# Reading a minibinder's interface with a UPF0235 protein

The binder covers a surface of the bacterial UPF0235 protein MAA8898_03561 made of the N-terminal stretch, a lysine-bearing helix, and the loop and short helix that follow it. Charged side chains flank small nonpolar patches there, and two helices of the 73-residue binder lie against them.

Target sequence: MTLPDLSDLATPGTTFDVRVTPKAARNEIRRDATGLRVSVTTVPEGGKATAAVIKLLAKAIGVPKSRIDLVRGETSRDKVFRITD

Starting binder: MSEKELMARILRNIIYALLDIDDVMDEIFEELLSRASSEEARREIRRIKSIYSSYEDRPMDAVGRLYRRVKAQ

This is the structural model for those sequences.
Amino acid sequence: MTLPDLSDLATPGTTFDVRVTPKAARNEIRRDATGLRVSVTTVPEGGKATAAVIKLLAKAIGVPKSRIDLVRGETSRDKVFRITD
Amino acid sequence: MSEKELMARILRNIIYALLDIDDVMDEIFEELLSRASSEEARREIRRIKSIYSSYEDRPMDAVGRLYRRVKAQ
Repeated sequence: MTLPDLSDLATPGTTFDVRVTPKAARNEIRRDATGLRVSVTTVPEGGKATAAVIKLLAKAIGVPKSRIDLVRGETSRDKVFRITD
Repeated sequence: MSEKELMARILRNIIYALLDIDDVMDEIFEELLSRASSEEARREIRRIKSIYSSYEDRPMDAVGRLYRRVKAQ
């Protein structure tokens, strides 16, 4: 699997918006002028989709999963994440 | 390809490999929790998972920092 290089987001304190599509055909990240779009094959229930999104973001950004906090949108497809130190 | 490009590619592959292993470990912990016969066993499995997660963070952070340094050259 080849994800875009999002290492420019790795600076602690960085926040970014993500539009999440759960139950997708494949895991992927797209970055365009409107922001980040993350698709995961995982179901949305029980926080599973959010966990899958964090795993993909960790790969693309190059930081541990523990450095990626969900700060808004716990029950929404429109989420805001923050990179912590 | 240049030495810089080769190093960046190797480091990115290591990042992917570390997180792929973490996916397998997550699946193993889920299976262990589903088979646990007591709340005591579940607590111990969660404790071990927490320990594993903290070990994974260090090499992942180190490789990620090195990758970004190489890319910035």

All structures and binding outcomes here are computed predictions, not measurements. Each step mutates the incumbent, the best design so far, and mutated positions always belong to the binder.

## 1. L19K

Leu19, in the binder's first helix, rests against the target's Ala58, Lys59 and Lys65. Is L19K predicted to make this a weaker binder?

Yes, far weaker, so the starting design stays. No reliable binding pose emerges, plausibly because the new positive charge is repelled by the target's lysines.

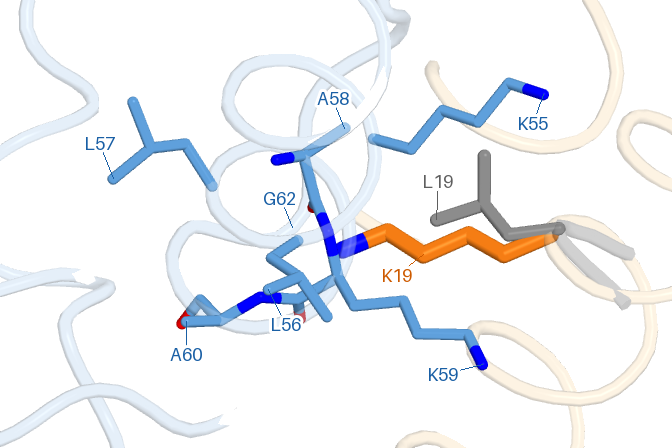
L19K overlaid on the earlier pose near target Ala58 and Lys59, with the old side chain gray, the new one orange and target residues blue. In every panel, a dashed line is a polar contact in that particular model; the text counts only contacts that most of the models share.

## 2. L19S

The same leucine, with the same target neighbors, becomes serine. Is the L19S variant expected to keep, gain or lose binding?

It is likely to gain, and becomes the incumbent. Ser19 touches only the target's Lys59, and binder Met60 leaves target Gly62. Fewer contacts do not explain a gain, though a polar, uncharged residue may suit these charged surroundings.

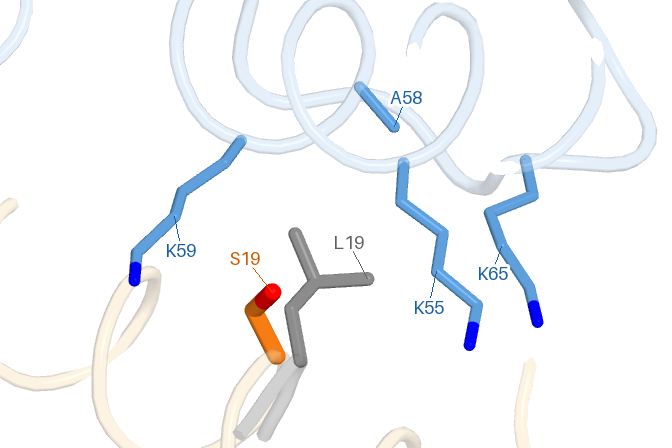
L19S beside target Lys55, Ala58, Lys59 and Lys65.

## 3. D23T and G64H

Asp23 forms a salt bridge with the target's Lys55, while Gly64, in the second helix, grazes target Gly62. Is the binder predicted to be worse than the incumbent after D23T and G64H?

Yes, much worse, and both are dropped. The complex has no dependable pose. Histidine may crowd a spot where glycine fits, but the two mutations are not tested separately.

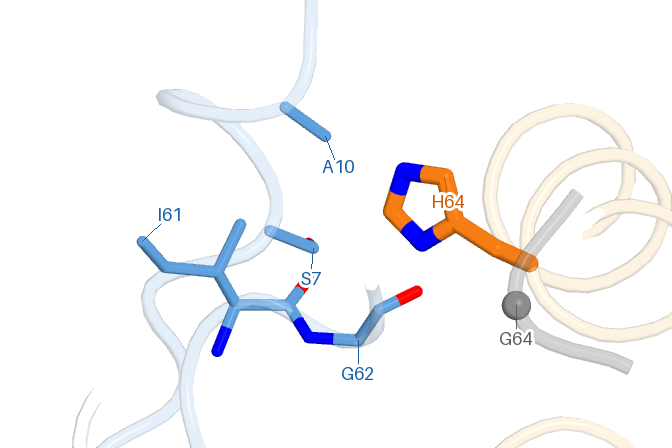
G64H near target Ser7, Ala10, Ile61 and Gly62.

## 4. Y16F, S19H and D61E

Tyr16 hydrogen-bonds to the target's Leu3 backbone and lies against its Lys59, which Ser19 also touches. Asp61 meets target Pro64 and pairs with target Arg67. Does a variant with Y16F, S19H and D61E at least match the incumbent's predicted binding?

Yes, and surpasses it, so all three carry forward. Phe16 packs against Leu3 and Lys59, His19 against Ala58 and Lys59, and Glu61 adds packing on Arg67 while keeping the salt bridge. Binder Ile15 and Met60 lose touch with target Gly62 and Val63, respectively. The added packing may outweigh the losses, but no single mutation can take the credit.

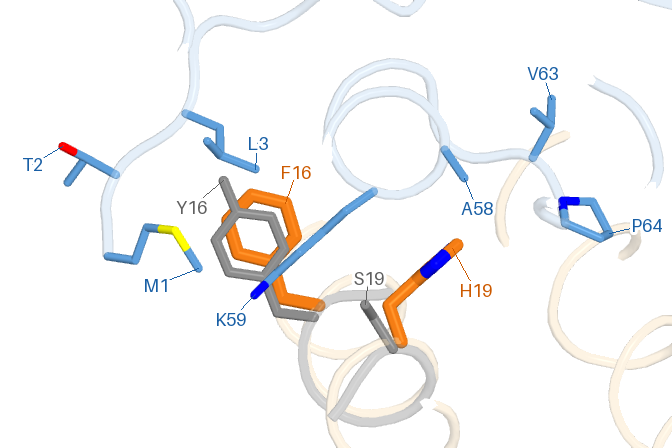
Y16F and S19H near target Leu3, Ala58 and Lys59.

## 5. E61Q and R68F

Glu61 contacts the target's Pro64 and bridges to its Arg67. Arg68 lies on target Ser7 and Ala10 and hydrogen-bonds to the Gly62 backbone, despite Arg67's like charge nearby. Do E61Q and R68F weaken predicted binding?

Yes, and neither is kept. Gln61 still touches Pro64 and hydrogen-bonds to Arg67, but Phe68 retains only Ser7. Its ring cannot donate arginine's hydrogen bond, which may matter more than relieving the repulsion.

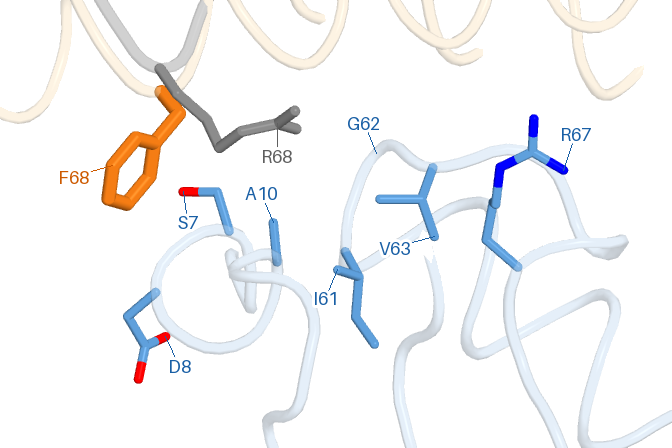
R68F near target Ser7, Ala10, Gly62 and Arg67.

## 6. E61Q

Now only Glu61, the partner of target Pro64 and Arg67, changes. Should we expect E61Q to keep, gain or lose binding?

It is likely to keep it, and the incumbent stays. Gln61 touches just Pro64, so the salt bridge appears dispensable. This points to R68F as the costly mutation in step 5.

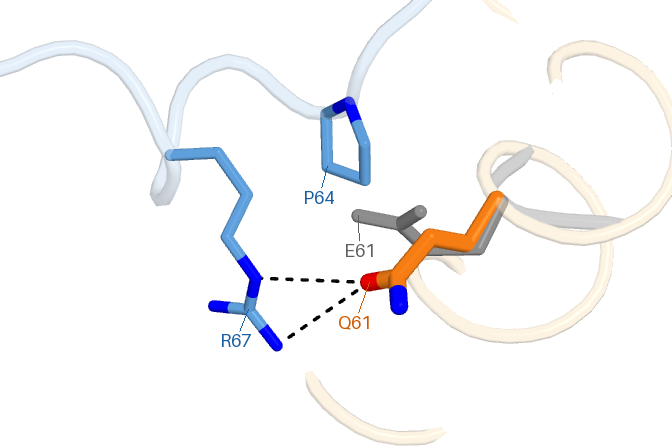
E61Q beside target Pro64 and Arg67.

## 7. R12Y

Arg12, in the first helix, hydrogen-bonds to the backbone of the target's Leu3 and Pro4, and both packs and pairs with its Asp5. Does R12Y leave a worse predicted binder than the incumbent?

Yes, it binds worse in the model and is discarded. Tyr12 keeps only the bond to Leu3. A rigid, neutral ring may fit this acidic stretch less well than flexible arginine does.

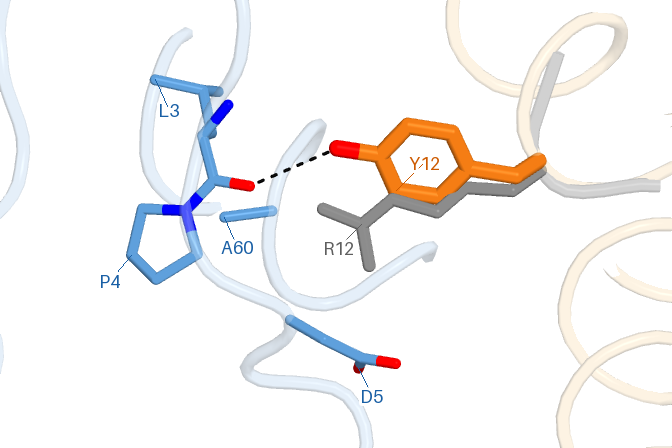
R12Y beside target Leu3, Pro4 and Asp5.

## 8. D26S and E61G

Asp26, in the first helix, bridges to the target's Lys55 and Lys65, and Glu61 contacts its Pro64 and Arg67. Is the D26S and E61G variant expected to be at least as good as the incumbent?

No, it falls short and is set aside. Ser26 only brushes Lys65 and Gly61 only brushes Pro64, although binder His19 gains a hydrogen bond to the target's Val63 backbone. Lost charge pairing at 26, lost packing at 61 or glycine's tendency to loosen helices could each contribute.

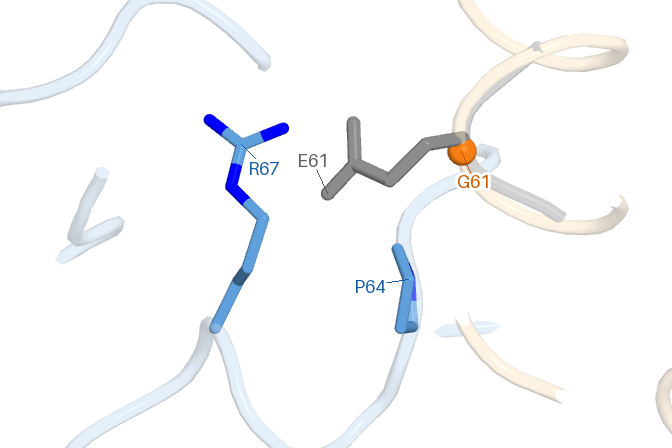
E61G beside target Pro64 and Arg67.

## 9. D20Q

Asp20, in the first helix, forms a salt bridge with the target's Lys59. Is D20Q predicted to weaken the binder?

No, modelled binding is about unchanged, and the incumbent remains. Gln20 hardly reaches Lys59. Binder Phe16 loses target Leu3, while binder Ile15 regains target Gly62. The bridge may be worth little because water competes for both charges.

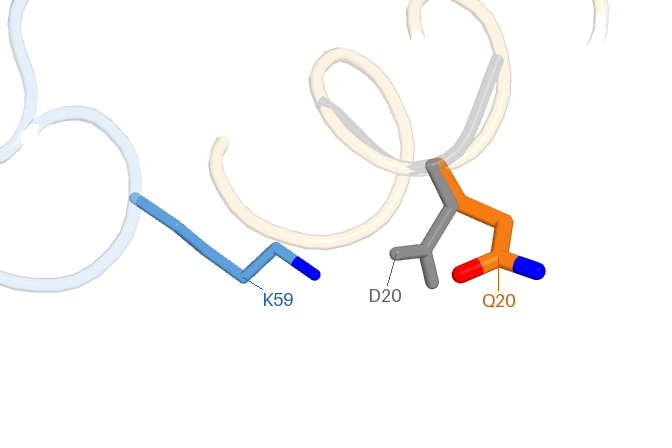
D20Q beside target Lys59.

## 10. F16L, D57E and M60Y

Phe16 lies against the target's Leu3 and Lys59. In the second helix, Asp57 and Met60 both touch target Pro64, and Asp57 hydrogen-bonds to target Ser66. With F16L, D57E and M60Y, is binding expected to hold, rise or fall?

It is likely to fall sharply, so none is retained. No trustworthy pose is found. Two larger side chains may crowd Pro64 while leucine covers less of its own patch, but their effects cannot be separated.

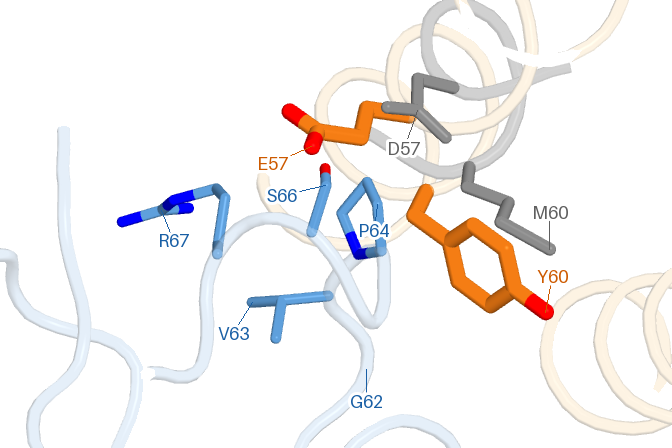
D57E and M60Y overlaid on the earlier pose near target Pro64, Ser66 and Arg67.

## 11. R12H and D23N

Arg12 engages the target's Leu3, Pro4 and Asp5, and Asp23 pairs with its Lys55. Is the binder modelled as worse than the incumbent after R12H and D23N?

No, it is predicted to bind about the same, and the incumbent holds. His12 has no lasting contact and Asn23 only skims Lys55. New contacts may compensate: binder His19 bonds to the target's Val63 backbone, and binder Asp26 packs on Lys55. Arg12's lost contacts may therefore not fully explain step 7.

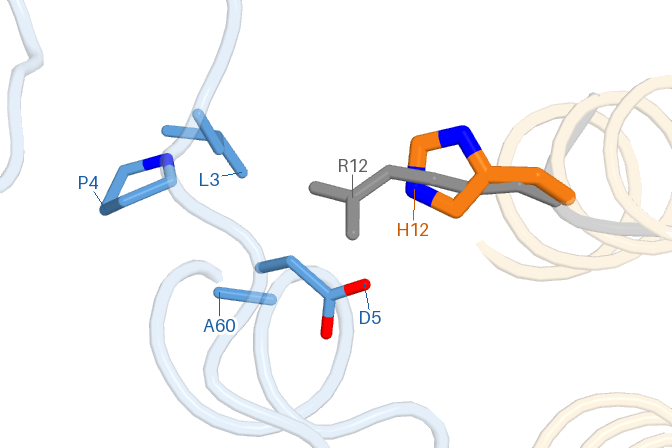
R12H near target Leu3, Pro4 and Asp5.

## 12. Y67L

Tyr67, in the second helix, hydrogen-bonds to the target's Asp5 and rests on Asp5 and Ser7. Does Y67L meet the standard of the incumbent's predicted binding?

No, it falls below it and is dropped. Leu67 makes no stable target contact, probably because it lacks tyrosine's reach and hydroxyl. New contacts from binder Ile15 and His19 to target Gly62 and Val63 do not make up the difference.

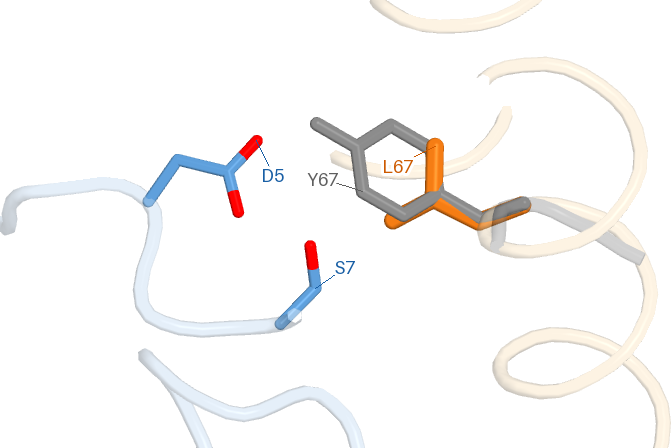
Y67L near target Asp5 and Ser7.

## 13. E61A

Glu61, which lies against target Pro64 and Arg67, becomes alanine. Does E61A make a weaker binder in the prediction?

No, computed binding is essentially level, and the incumbent stays. Ala61 still touches Pro64, and binder Ile15 picks up target Gly62. As with glutamine, modest packing seems sufficient here without a charge.

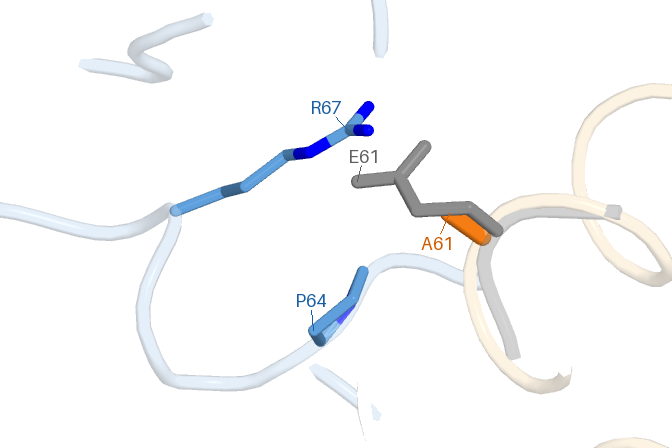
E61A beside target Pro64 and Arg67.

## 14. R12T, F16M and D57I

Arg12 holds the target's Leu3 through Asp5, Phe16 contacts its Leu3 and Lys59, and Asp57 meets its Pro64 and Ser66. Would R12T, F16M and D57I be expected to preserve, improve or reduce binding?

They are likely to reduce it, and are not kept. Met16 preserves its packing partners, but Thr12 has no persistent contact and Ile57 keeps Pro64 without the Ser66 hydrogen bond. These polar losses may together outweigh a new bridge from binder Asp23 to Lys59.

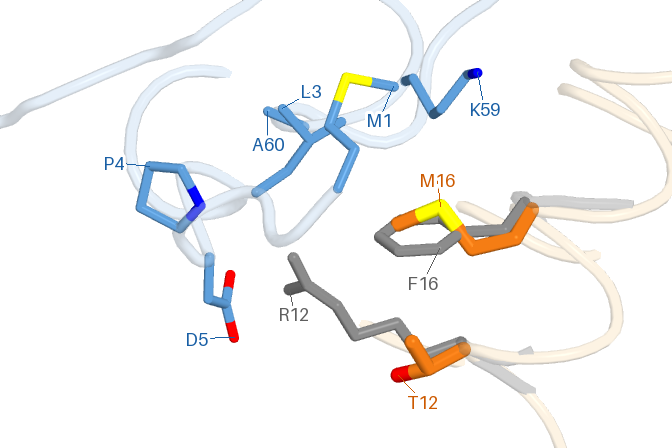
F16M and R12T near target Leu3, Pro4, Asp5 and Lys59.

## 15. R12Q and H19N

Arg12 binds along the target's Leu3, Pro4 and Asp5, while His19 sits on its Ala58 and Lys59. Do R12Q and H19N give worse predicted binding than the incumbent has?

Yes, far worse, and both are rejected. No convincing pose forms. Disturbing two first-helix contacts at once may be too much, but size at 19 is an incomplete explanation, since serine is tolerated in step 2.

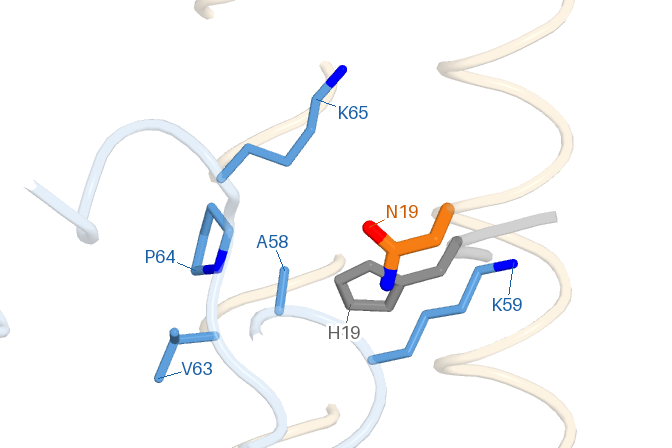
H19N near target Ala58, Lys59 and Lys65.

## 16. F16H, R68Y and K71H

Phe16 touches the target's Leu3 and Lys59, and Arg68 its Ser7, Ala10 and Gly62 backbone. Lys71, late in the second helix, pairs with target Asp5. Is the variant with F16H, R68Y and K71H predicted to equal or beat the incumbent?

No, it falls far short and is abandoned. His16 keeps only Lys59, Tyr68 shifts to target Thr11 and Pro12, and His71 just grazes Asp5 and Ser7. All three loosen contact with the target's N-terminal stretch, which may explain the size of the drop.

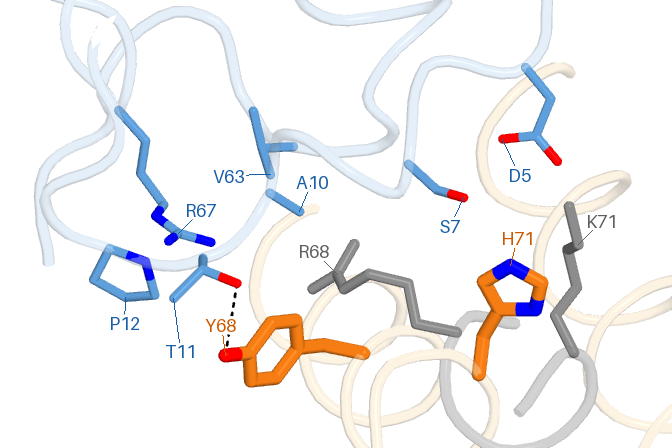
R68Y and K71H near target Asp5, Ser7, Ala10, Thr11 and Pro12.

## 17. D23W and E56A

Asp23 bridges to the target's Lys55, whereas Glu56, in the second helix, has no consistent target contact. Are D23W and E56A predicted to weaken the binder?

No, they strengthen it in the model, and both carry forward. Trp23 spreads over target Ala52, Lys55 and Leu56, while binder Asp26 loses its bridge to target Lys65. Ala56 remains out of contact. Burying nonpolar surface under the tryptophan is the likely benefit, though it is not tested alone.

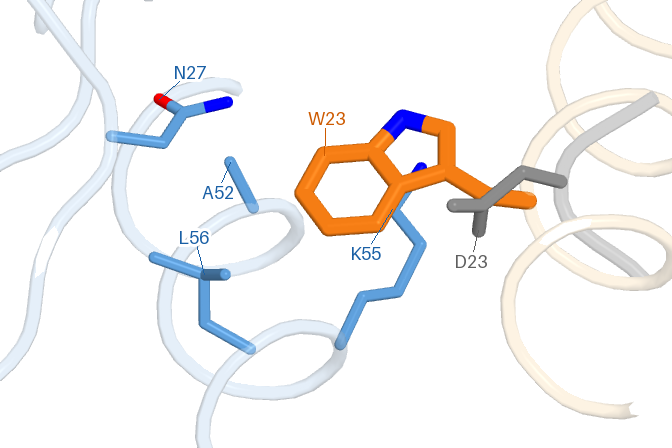
D23W beside target Ala52, Lys55 and Leu56.

## What this target wants from a binder

The best design comes from step 17 and differs from the start by Y16F, L19H, D23W, E56A and D61E. It is predicted to bind far better than the starting binder, with a confidently modelled interface.

Final binder: MSEKELMARILRNIIFALHDIDWVMDEIFEELLSRASSEEARREIRRIKSIYSSYADRPMEAVGRLYRRVKAQ

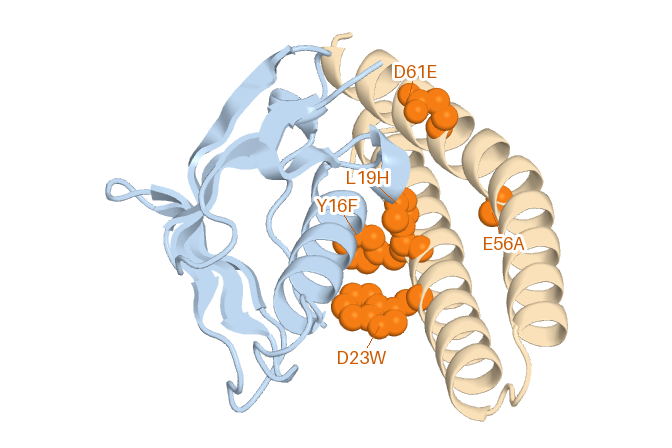
The final complex, with the target pale blue, the binder pale orange and side chains that differ from the start as orange spheres.

On the binder's first helix, the predictions favor ring-bearing side chains: Phe16 against target Leu3 and Lys59, His19 against Ala58 and Lys59, and Trp23 over Ala52, Lys55 and Leu56. Each arrives with other mutations, so its individual share is uncertain. Binder Asp22 and Asp26 complement target Lys65 and Lys55.

Facing the target's N-terminal stretch, the predictions favor long side chains that can hydrogen-bond or pair with Asp5. The evidence is clearest for Tyr67 and Arg68, mixed for Arg12 and indirect for Lys71. Around target Pro64, they favor leaving binder Asp57, Met60 and Gly64 alone, although these are changed only in combinations. The charges at binder positions 20 and 61 each appear optional.

The predictions argue against lysine at 19, tyrosine at 12, leucine at 67 and an aromatic ring in place of Arg68.